# Covering an oily helix face with charged edges: a minibinder against a peptidase M41-like protein

The site on this target poses a mixed problem. Its middle is largely hydrophobic, with Val109, Ala111, Leu114, Leu118, Leu122, Val129 and Met132 offering greasy surface. Around that lie charges of both signs: Glu108 and Glu133 are acidic, while Arg21, Lys45, Arg136 and Arg167 are basic. A binder has to cover the oily part without leaving the polar groups at its edges poorly matched.

The target is a peptidase M41-like protein from Actinomycetes, and the binder is a 78-residue minibinder built from three helices. All structures and rankings here are computed predictions; nobody has measured binding.

Target sequence: MNERHLAAWHEAGHAVAVVMRGQSTLVSVALGDRHGEGLTRHRGKPGDEPFIAYAGPWAEARYRWGDRGLEDEDEDEDEDGLTFEDHVHGALLAQPDDAAIVRRAGAEVRASGLPPELVRQLDRQTEVVWQMELQRVWAAIAAVSGALLEGRCVSHEAVEALVDDCRQQLE

Starting binder sequence: MNEEQLRAIAALIIRNLAAGLSKELARKIFEVLRENYNDPEKIKDVLLEEYDEFEKVAKKAGEEKKAEEVRKVLEEIL

In silico complex, binder last:
């Protein structure tokens, strides 16, 4: 287990997600002095925070997933019998601050009066949408993670350029 | 249901439509909104406002055709 790499991927996920939301500004992203530490600071709309918070744990889980694909392999298990989804949810459990922010997105929907089955379906669809968005920019997340591990500063504009490159490569 | 809850749901409807994942879910939720929010024109206004925000982002990202597809489905629902 490489705690510094996990932190780098986690924070890179946050940073890229901030930029993807268009109405948010990445203020700073850095690794701390102890392994496993890092911080992403941003400014933006409260409605974007759940996706941004989800993106850190998701990127961490994707890094742990390694060379395995995500298409047909969503049902595959690793050596411990865990699926990719198990890794995402485990990473969320290990990051209570991010998990709390993700749960806030559900609070307004749960309080809305929608039937519970529609709420559950909306929650499942939202996570699927979030994962699809993040998969499209995986190369940007990897590039930001690499910069963090090298000790480089990563600005909002640098992340924007990386995200734009991912979007130009999509068909 | 209050306006903030409506906006949160509307934003999620737009994003789900943009991903192409669940038009049927969006229709079901819209029907429930109409049954439980006493201002159907406000529901439409909020959905169109959230669409406009999505459209701005989509144009910056070169996804204008995606925005047009979402608009067509939204008009079918409204």
């Amino acid at each position: 287990m490489n705690e510094r790499h996990l932190a780098a991927w986690h924070e890179a996920g946050h940073a890229v997600a901030v930029v993807m939301r268009g109405q948010s500004t990445l203020v700073s992203v850095a690794l701390g002095d102890r392994h496993g530490e890092g911080l992403t600071r941003h400014r933006g709309k409260p409605g974007d925070e759940p996706f941004i918070a989800y993106a850190g744990p998701w990127a961490e889980a994707r890094y742990r997933w390694g060379d395995r694909g995500l298409e047909d392999e969503d049902e595959d298990e690793d050596e411990d019998g865990l699926t990719f989804e198990d890794h995402v949810h485990g990473a969320l459990l290990a990051q209570p601050d991010d998990a709390a922010i993700v749960r806030r997105a559900g609070a307004e929907v749960r309080a809305s009066g929608l039937p519970p089955e529609l709420v559950r379906q909306l929650d499942r669809q939202t996570e699927v949408v979030w994962q699809m968005e993040l998969q499209r920019v995986w190369a940007a997340i990897a590039a930001v993670s690499g910069a963090l591990l090298e000790g480089r500063c990563v600005s909002h504009e640098a992340v924007e350029a990386l995200v734009d490159d991912c979007r130009q490569q999509l068909e | 249901m209050n306006e903030e809850q409506l906006r949160a749901i509307a934003a999620l409807i737009i994003r789900n439509l943009a991903a192409g994942l669940s038009k049927e879910l969006a229709r079901k939720i819209f029907e429930v909104l109409r049954e439980n929010y006493n201002d159907p024109e406000k529901i439409k206004d909020v959905l169109l406002e959230e669409y406009d925000e999505f459209e701005k982002v989509a144009k910056k990202a070169g996804e204008e055709k995606k925005a047009e597809e979402v608009r067509k489905v939204l008009e079918e629902i409204l």

In the starting model, binder helix 1 runs along the oily surface. Its Ile9 packs against target Val109 and Leu114, Leu12 against Leu122 and Thr126, and Ala19 against Val129. Helix 2 adds Leu25, Ile29 and Val32, and helix 3 reaches Arg167 through Ala61. Each variant below carries one mutation and is compared with the best design so far.

## Helix 1 along Arg21, Leu122 and Val129

The first variant carries Ala19→Ile near the end of helix 1, and it ranks lower than the starting design. Ala19 is a small side chain resting on target Val129. Ile19 keeps that contact and adds one with Met132, so the mutation gains hydrophobic contact and still loses ground. Perhaps the extra bulk costs more than the contact returns. Ala19 stays.

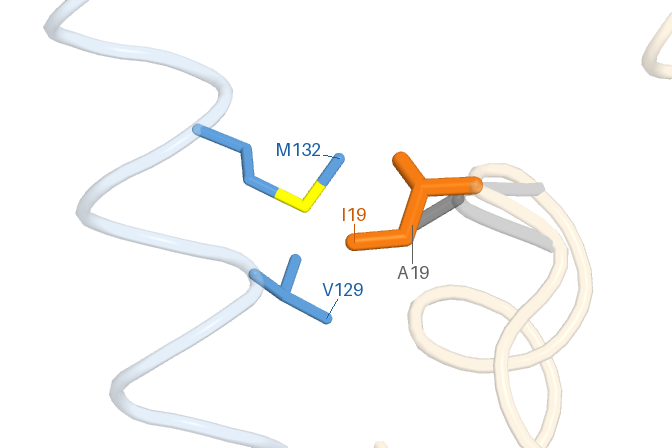
Close-up of Ala19→Ile with target residues Val129 and Met132; the old side chain is gray, the new one orange and the target's residues blue. Throughout, dashed lines are the polar contacts of just the one model drawn; the text follows the consensus of the predictions, so the two can differ.

Next comes Arg15→Glu, one helical turn earlier, and its predicted affinity is about the same. Arg15 forms a salt bridge with target Glu133 but also sits close to Arg21, a like charge. Glu15 reverses the arrangement: it pairs with Arg21, gives up Glu133 and hydrogen-bonds to Trp130. One plausible reading is that one favorable charge pair simply replaces another. With no clear gain, Arg15 is kept.

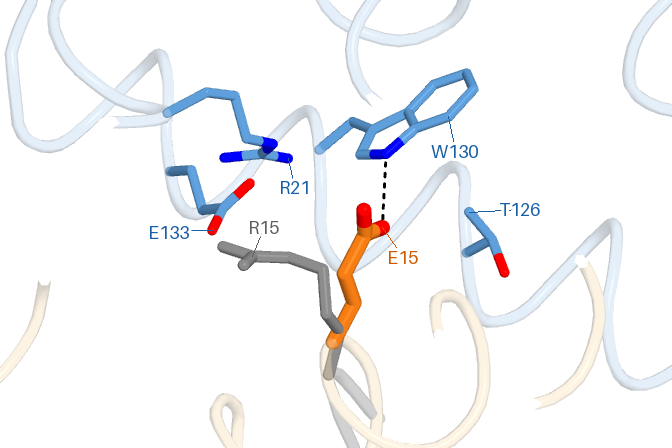
Close-up of Arg15→Glu with target residues Arg21, Thr126, Trp130 and Glu133.

At the middle of helix 1, Leu12→Tyr is predicted to destabilize the complex. Leu12 packs on target Leu122 and Thr126, a compact fit in the hydrophobic center. For the Tyr12 variant the model does not settle on a trustworthy placement, so no new contacts can be read from it. A larger aromatic ring may be too big for this spot. The best design so far is unchanged.

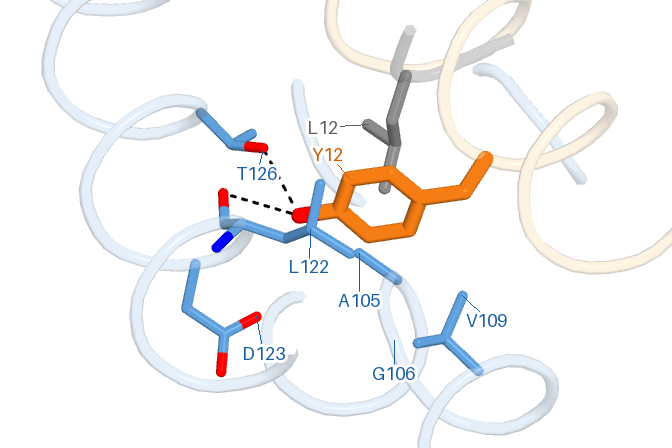
Close-up of Leu12→Tyr with target residues Ala105, Gly106, Val109, Leu122, Asp123 and Thr126.

## Helix 3 at Arg167, and the turn after helix 1

Ala61→Val moves the test to helix 3, and this variant ranks lower. Ala61 lies against target Arg167, and Val61 does the same. The listed contacts are identical before and after, so they do not explain the drop. What can be said is that Val brings more hydrophobic bulk to a charged neighbor and no group that could hydrogen-bond with it. Ala61 remains for now.

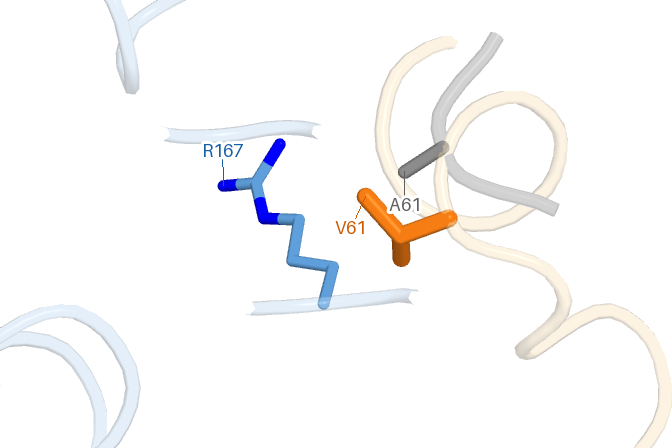
Close-up of Ala61→Val with target residue Arg167.

Position 12 returns with Leu12→Phe, which is predicted to bind much more weakly than the best design so far. Phe lacks the hydroxyl of Tyr, so this variant asks whether a purely hydrophobic ring can take over Leu12's packing on Leu122 and Thr126. Again the prediction gives no dependable pose. Since both rings fail here, size or shape is a likelier culprit than the hydroxyl. Leu12 is retained.

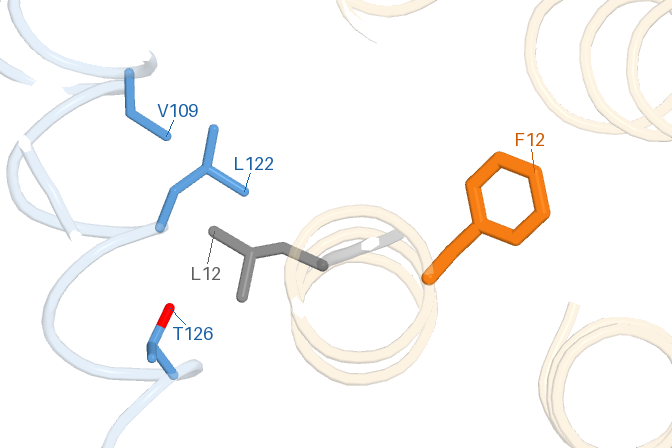
Close-up of Leu12→Phe with target residues Val109, Leu122 and Thr126.

In the loop after helix 1, Leu21→Ile leaves the variant ranked far lower. Leu21 touches three target residues, Val128, Val129 and Met132. Ile has the same number of carbons and is just as greasy, but it branches closer to the backbone. That change in shape may be what the site does not accept, though the variant's pose is too uncertain to show how. The loop keeps Leu21.

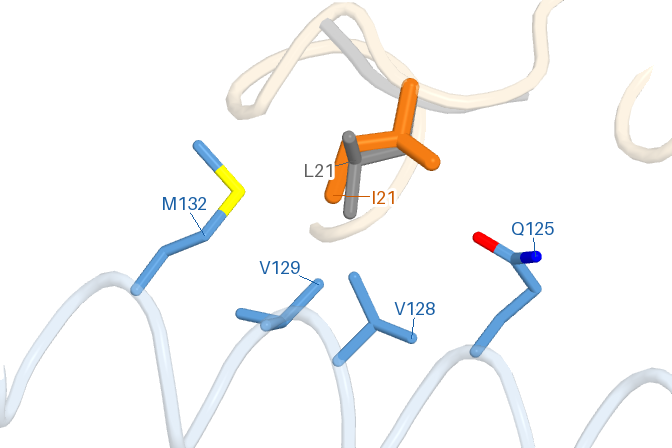
Close-up of Leu21→Ile with target residues Gln125, Val128, Val129 and Met132.

## Around Val109, Leu114 and Pro115

With Ile9→Phe, predicted affinity is far lower. Ile9 sits in helix 1 and packs on target Val109 and Leu114, bridging two parts of the oily surface. Phe9 is also hydrophobic, but it is larger and flat, and the model cannot place this variant with confidence. The ring may not fit where the branched Ile did. Ile9 stays in the design.

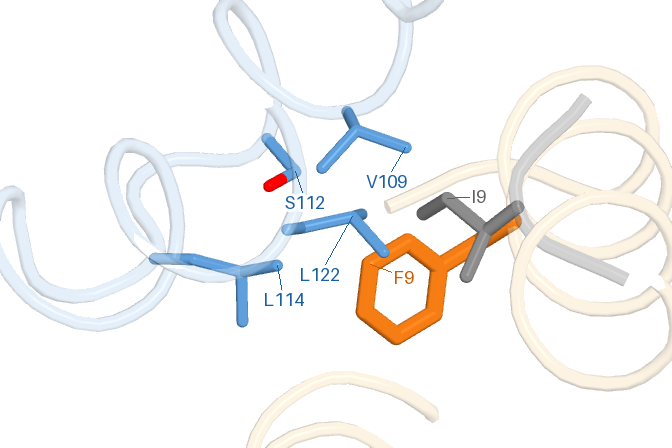
Close-up of Ile9→Phe with target residues Val109, Ser112, Leu114 and Leu122.

Val32→Ala, on helix 2, ranks higher and becomes the best design so far. Val32 packs on target Leu114 and Pro115; the smaller Ala32 keeps only Pro115. Elsewhere, Met1 now packs on Leu114, and Gln5 exchanges its packing on Glu108 for a hydrogen bond to that residue's backbone. Glu4 is no longer close to Glu108, which removes a like-charge contact, while Lys66 comes near Arg136 and creates another. The smaller side chain may let the surroundings settle better, so losing a direct contact need not be a loss overall. Ala32 is carried forward.

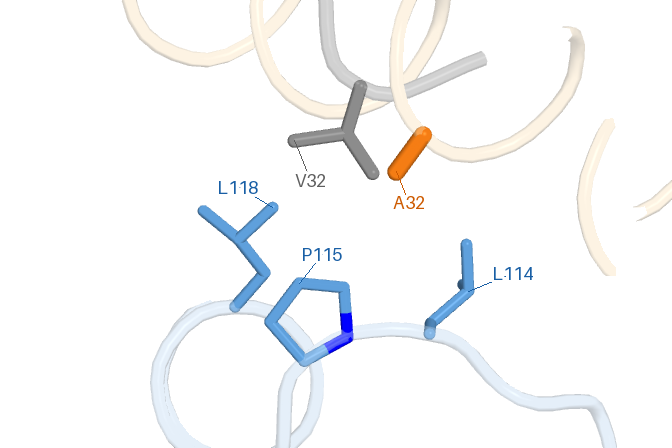
Close-up of Val32→Ala with target residues Leu114, Pro115 and Leu118.

## The Gln125 stretch and the Glu108 end

The variant with Asn16→Phe is predicted to bind about as tightly as the best design so far. Asn16 packs on target Gln125 and hydrogen-bonds to Thr126, both to its side chain and to its backbone. Phe16 drops those hydrogen bonds and spreads over Leu122, Gln125, Thr126 and Val129. Meanwhile Ile9 loses Val109 and Lys28 loses Leu118. The new hydrophobic contact is probably offset by what disappears around it. Asn16 is kept.

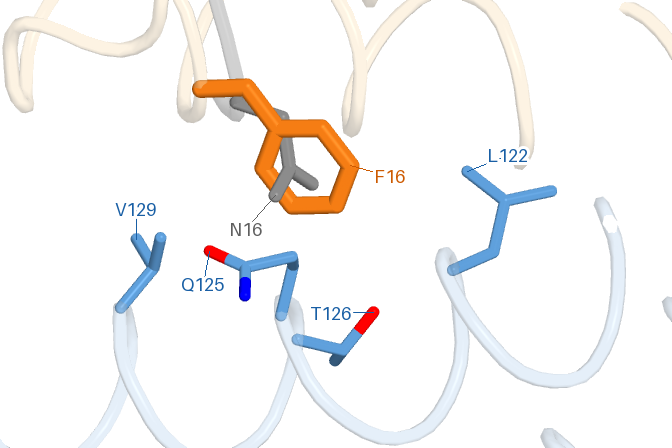
Close-up of Asn16→Phe with target residues Leu122, Gln125, Thr126 and Val129.

Near the start of helix 1, Gln5→Ile is predicted to destabilize the complex strongly. In the best design so far, Gln5 hydrogen-bonds to the backbone of target Glu108. The side chain of Ile5 cannot form a hydrogen bond at all, and no reliable pose emerges for the variant. Losing that polar group beside an acidic residue is a reasonable suspect. Gln5 remains.

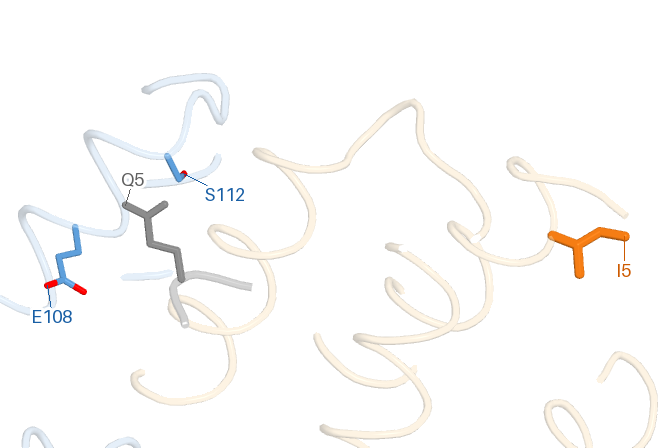
Close-up of Gln5→Ile, with the variant laid onto the earlier design's pose, and target residues Glu108 and Ser112.

A gentler change at position 9, Ile9→Leu, still ranks far lower. Leu9 holds on to target Leu114 but loses Val109. The damage extends further: Met1 no longer packs on Leu114, and Gln5 loses its hydrogen bond to the backbone of Glu108. The nearby like-charge contact between Lys66 and Arg136 also goes, which is no rescue. Because Leu and Ile are equally greasy, the position seems to depend on side-chain shape as well as on hydrophobicity. Ile9 holds its place.

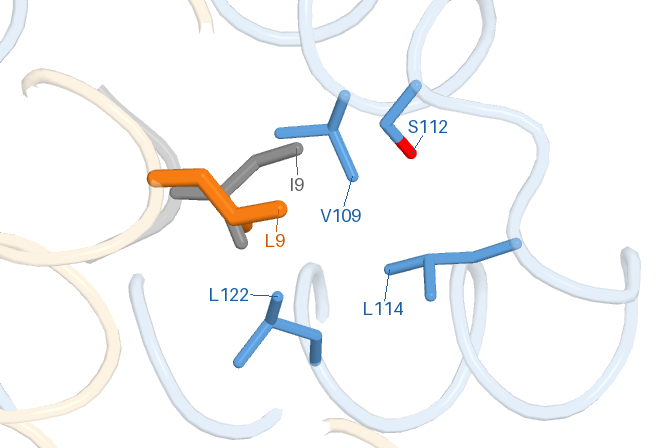
Close-up of Ile9→Leu with target residues Val109, Ser112, Leu114 and Leu122.

## Arg167, and the polar side of helix 1

Back on helix 3, Ala61→Gln is predicted to stabilize the complex, and it replaces the best design so far. Ala61 only packs on target Arg167. Gln61 keeps that packing, hydrogen-bonds to Arg167 and also reaches the backbone of Met20. Around it, Val57 gains contact with Gln23, and Glu63 forms a salt bridge with Arg167. There are costs too: Gln5 loses its hydrogen bond to the backbone of Glu108, Leu12 its packing on Thr126, and Glu50 its salt bridge with Lys45. The new polar contacts likely outweigh them. Gln61 joins Ala32 in the design.

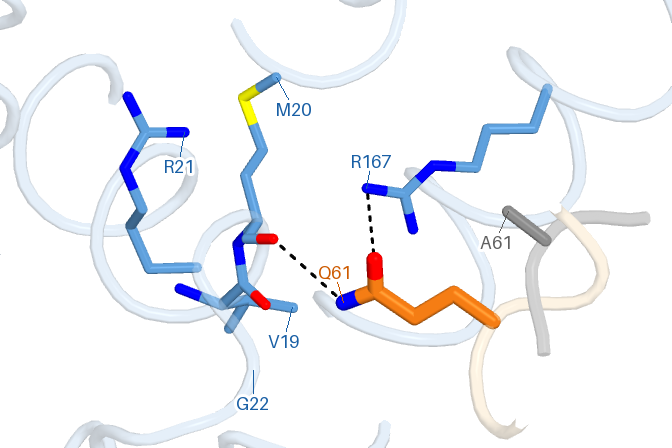
Close-up of Ala61→Gln with target residues Val19, Met20, Arg21, Gly22 and Arg167.

Asn16→Tyr puts a second aromatic at position 16, this time with a hydroxyl, and the variant ranks lower. Asn16 now packs on Gln125 and Val129 and hydrogen-bonds to Thr126. Tyr16 gives up Thr126, packs on Leu122 as well, and hydrogen-bonds to that residue's backbone. However, Leu12 loses its own packing on Leu122. As with Phe16, the ring appears to gain contact partly at its neighbors' expense. Asn16 is retained.

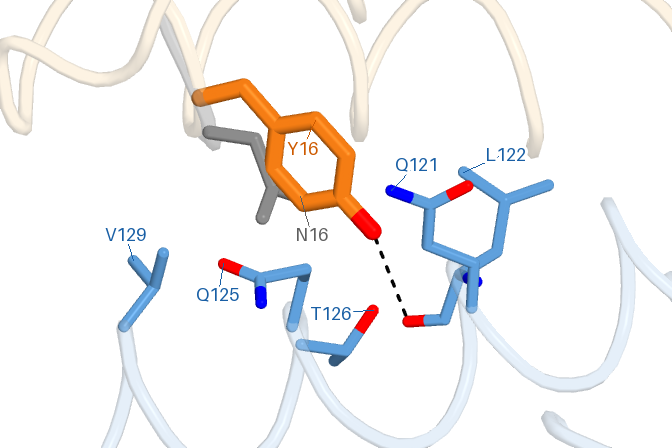
Close-up of Asn16→Tyr with target residues Gln121, Leu122, Gln125, Thr126 and Val129.

Glu4→Lys looks like textbook charge repair, yet its predicted affinity is far lower. Glu4 lies close to target Glu108, where two negative charges should repel, and a positive Lys4 ought to suit that neighbor better. Instead the model loses any confident arrangement of the complex. The contacts offer no explanation, so this is a caution against judging a residue by one nearby charge. Glu4 stays.

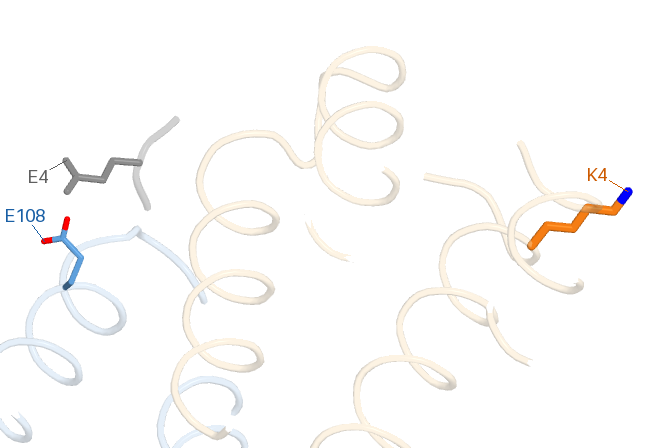
Close-up of Glu4→Lys, with the variant laid onto the earlier design's pose, and target residue Glu108.

## Val109, Leu114 and Arg167 revisited

Ile9→Ser replaces the greasy side chain with a small polar one, and the complex is predicted to be much less stable. Ile9 packs on both Val109 and Leu114; Ser9 makes only a marginal contact with Val109 and none with Leu114. Asn16 also loses its packing on Gln125. Ser is probably too short and too polar to cover this oily patch. The design keeps Ile9.

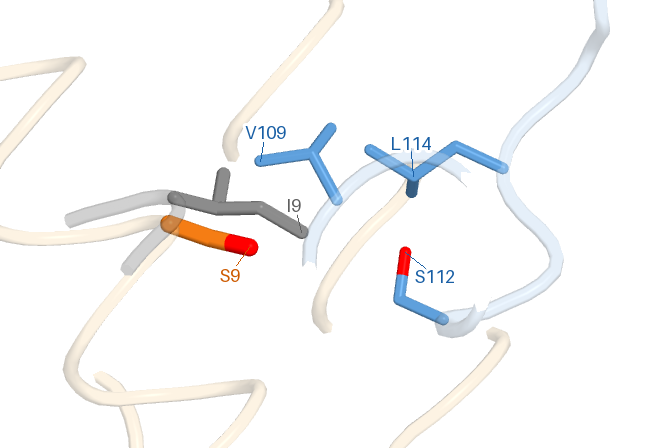
Close-up of Ile9→Ser with target residues Val109, Ser112 and Leu114.

Gln61→Leu tests the newer residue on helix 3, and the variant is predicted to bind far more weakly. Leu61 is similar in length to Gln61, but its side chain cannot hydrogen-bond. The link to the backbone of Met20 vanishes, as does the packing on Arg167, and only the binder's own backbone at position 61 now hydrogen-bonds to Arg167. New salt bridges, Glu50 with Lys45 and Lys60 with Glu160, do not make up for this. Met1 and Val57 also lose their contacts with Leu114 and Gln23. The missing polar side chain is the likeliest reason, and Gln61 is kept.

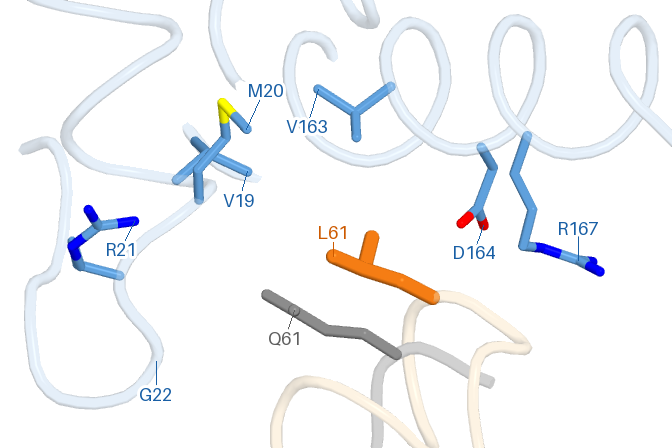
Close-up of Gln61→Leu with target residues Val19, Met20, Arg21, Gly22, Val163, Asp164 and Arg167.

Ile9→Met, a longer and more flexible hydrophobic, ranks far lower as well. Met9 keeps Val109 but loses Leu114, the mirror image of Leu9. Several contacts appear elsewhere: Leu12 packs on Thr126, Asn36 hydrogen-bonds to the backbone of Gly113, and Glu50 pairs with Lys45. Others go, as Met1 leaves Leu114 and Gln5 loses both Ser112 and the backbone of Ala111. Holding Val109 and Leu114 together seems to matter, and Ile9 does so. It remains in place.

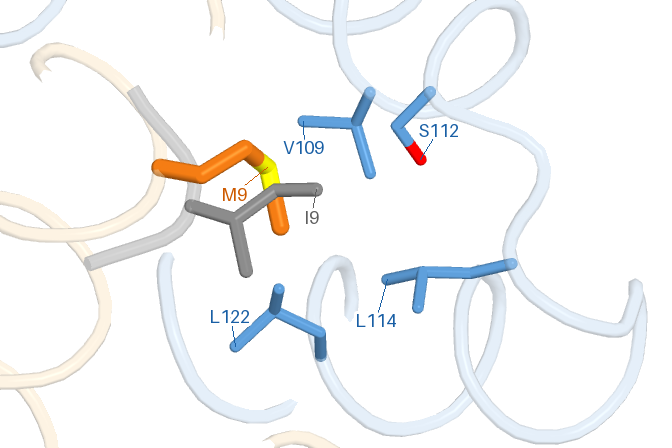
Close-up of Ile9→Met with target residues Val109, Ser112, Leu114 and Leu122.

Leu33→Met, on helix 2, is predicted to bind more tightly and becomes the best design so far. Both Leu33 and Met33 only graze target Leu114, so the direct contact says little. Elsewhere, Gln5 gains a hydrogen bond to Glu108 and Met1 loses its packing on Leu114. These shifts do not clearly account for the improvement, and its cause is best left open. Met33 is carried forward.

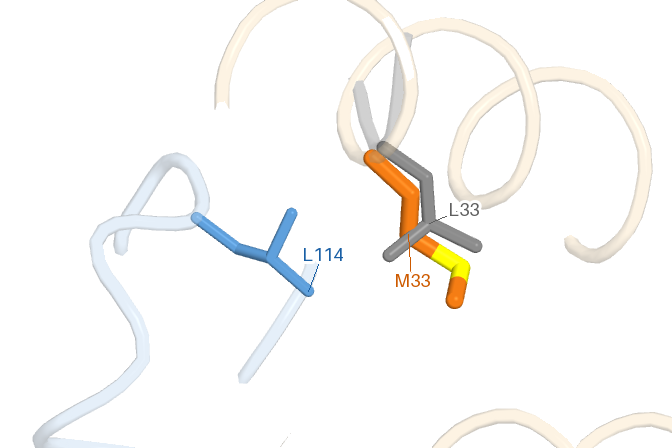
Close-up of Leu33→Met with target residue Leu114.

The overall best design therefore combines Val32→Ala, Ala61→Gln and Leu33→Met, and it ranks far higher than the starting binder.

Final binder sequence: MNEEQLRAIAALIIRNLAAGLSKELARKIFEAMRENYNDPEKIKDVLLEEYDEFEKVAKKQGEEKKAEEVRKVLEEIL

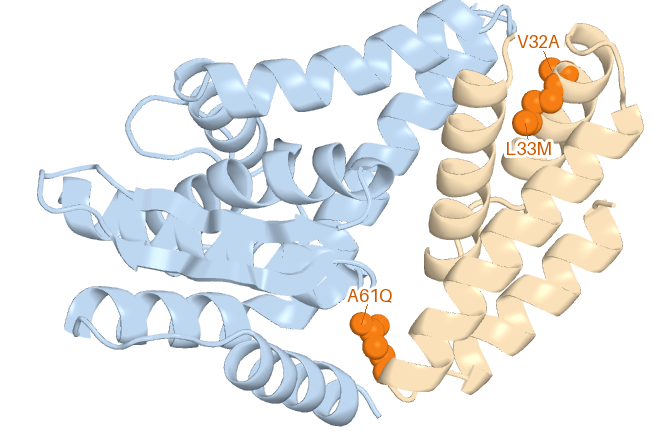
The whole final complex, with the target in pale blue, the binder in pale orange, and the side chains that differ from the start as orange spheres.

## What this target wants from a binder

The predictions favor a compact hydrophobic core on helix 1. Position 9 is the strictest: Ile covers Val109 and Leu114 together, while Phe, Leu, Ser and Met all rank far lower. Position 12 favors Leu against Leu122 over either aromatic tried. Leu21 suits the loop near Val129 better than Ile does, and Ala19 does better than a bulkier Ile.

Around that core, polar side chains earn their place. Gln61 is favored beside Arg167 and the backbone of Met20, where Ala is weaker and the hydrophobic Val and Leu fare poorly in their respective designs. Gln5 is preferred to Ile near Glu108. Asn16 is a sound choice by Gln125 and Thr126; Phe merely matches it and Tyr is worse. Position 15 tolerates either charge, since Arg21 and Glu133 are both within reach.

On helix 2, small Ala32 is favored over Val against Pro115, and Met33 over Leu, although the contacts do not show why Met helps.

The things to avoid are aromatic rings at positions 9 and 12, greasy side chains facing Arg167, and added bulk taken for added affinity. Charge reversal at Glu4 is also disfavored, even with Glu108 nearby. These lessons come from single mutations in particular backgrounds, so combinations not tried here remain open.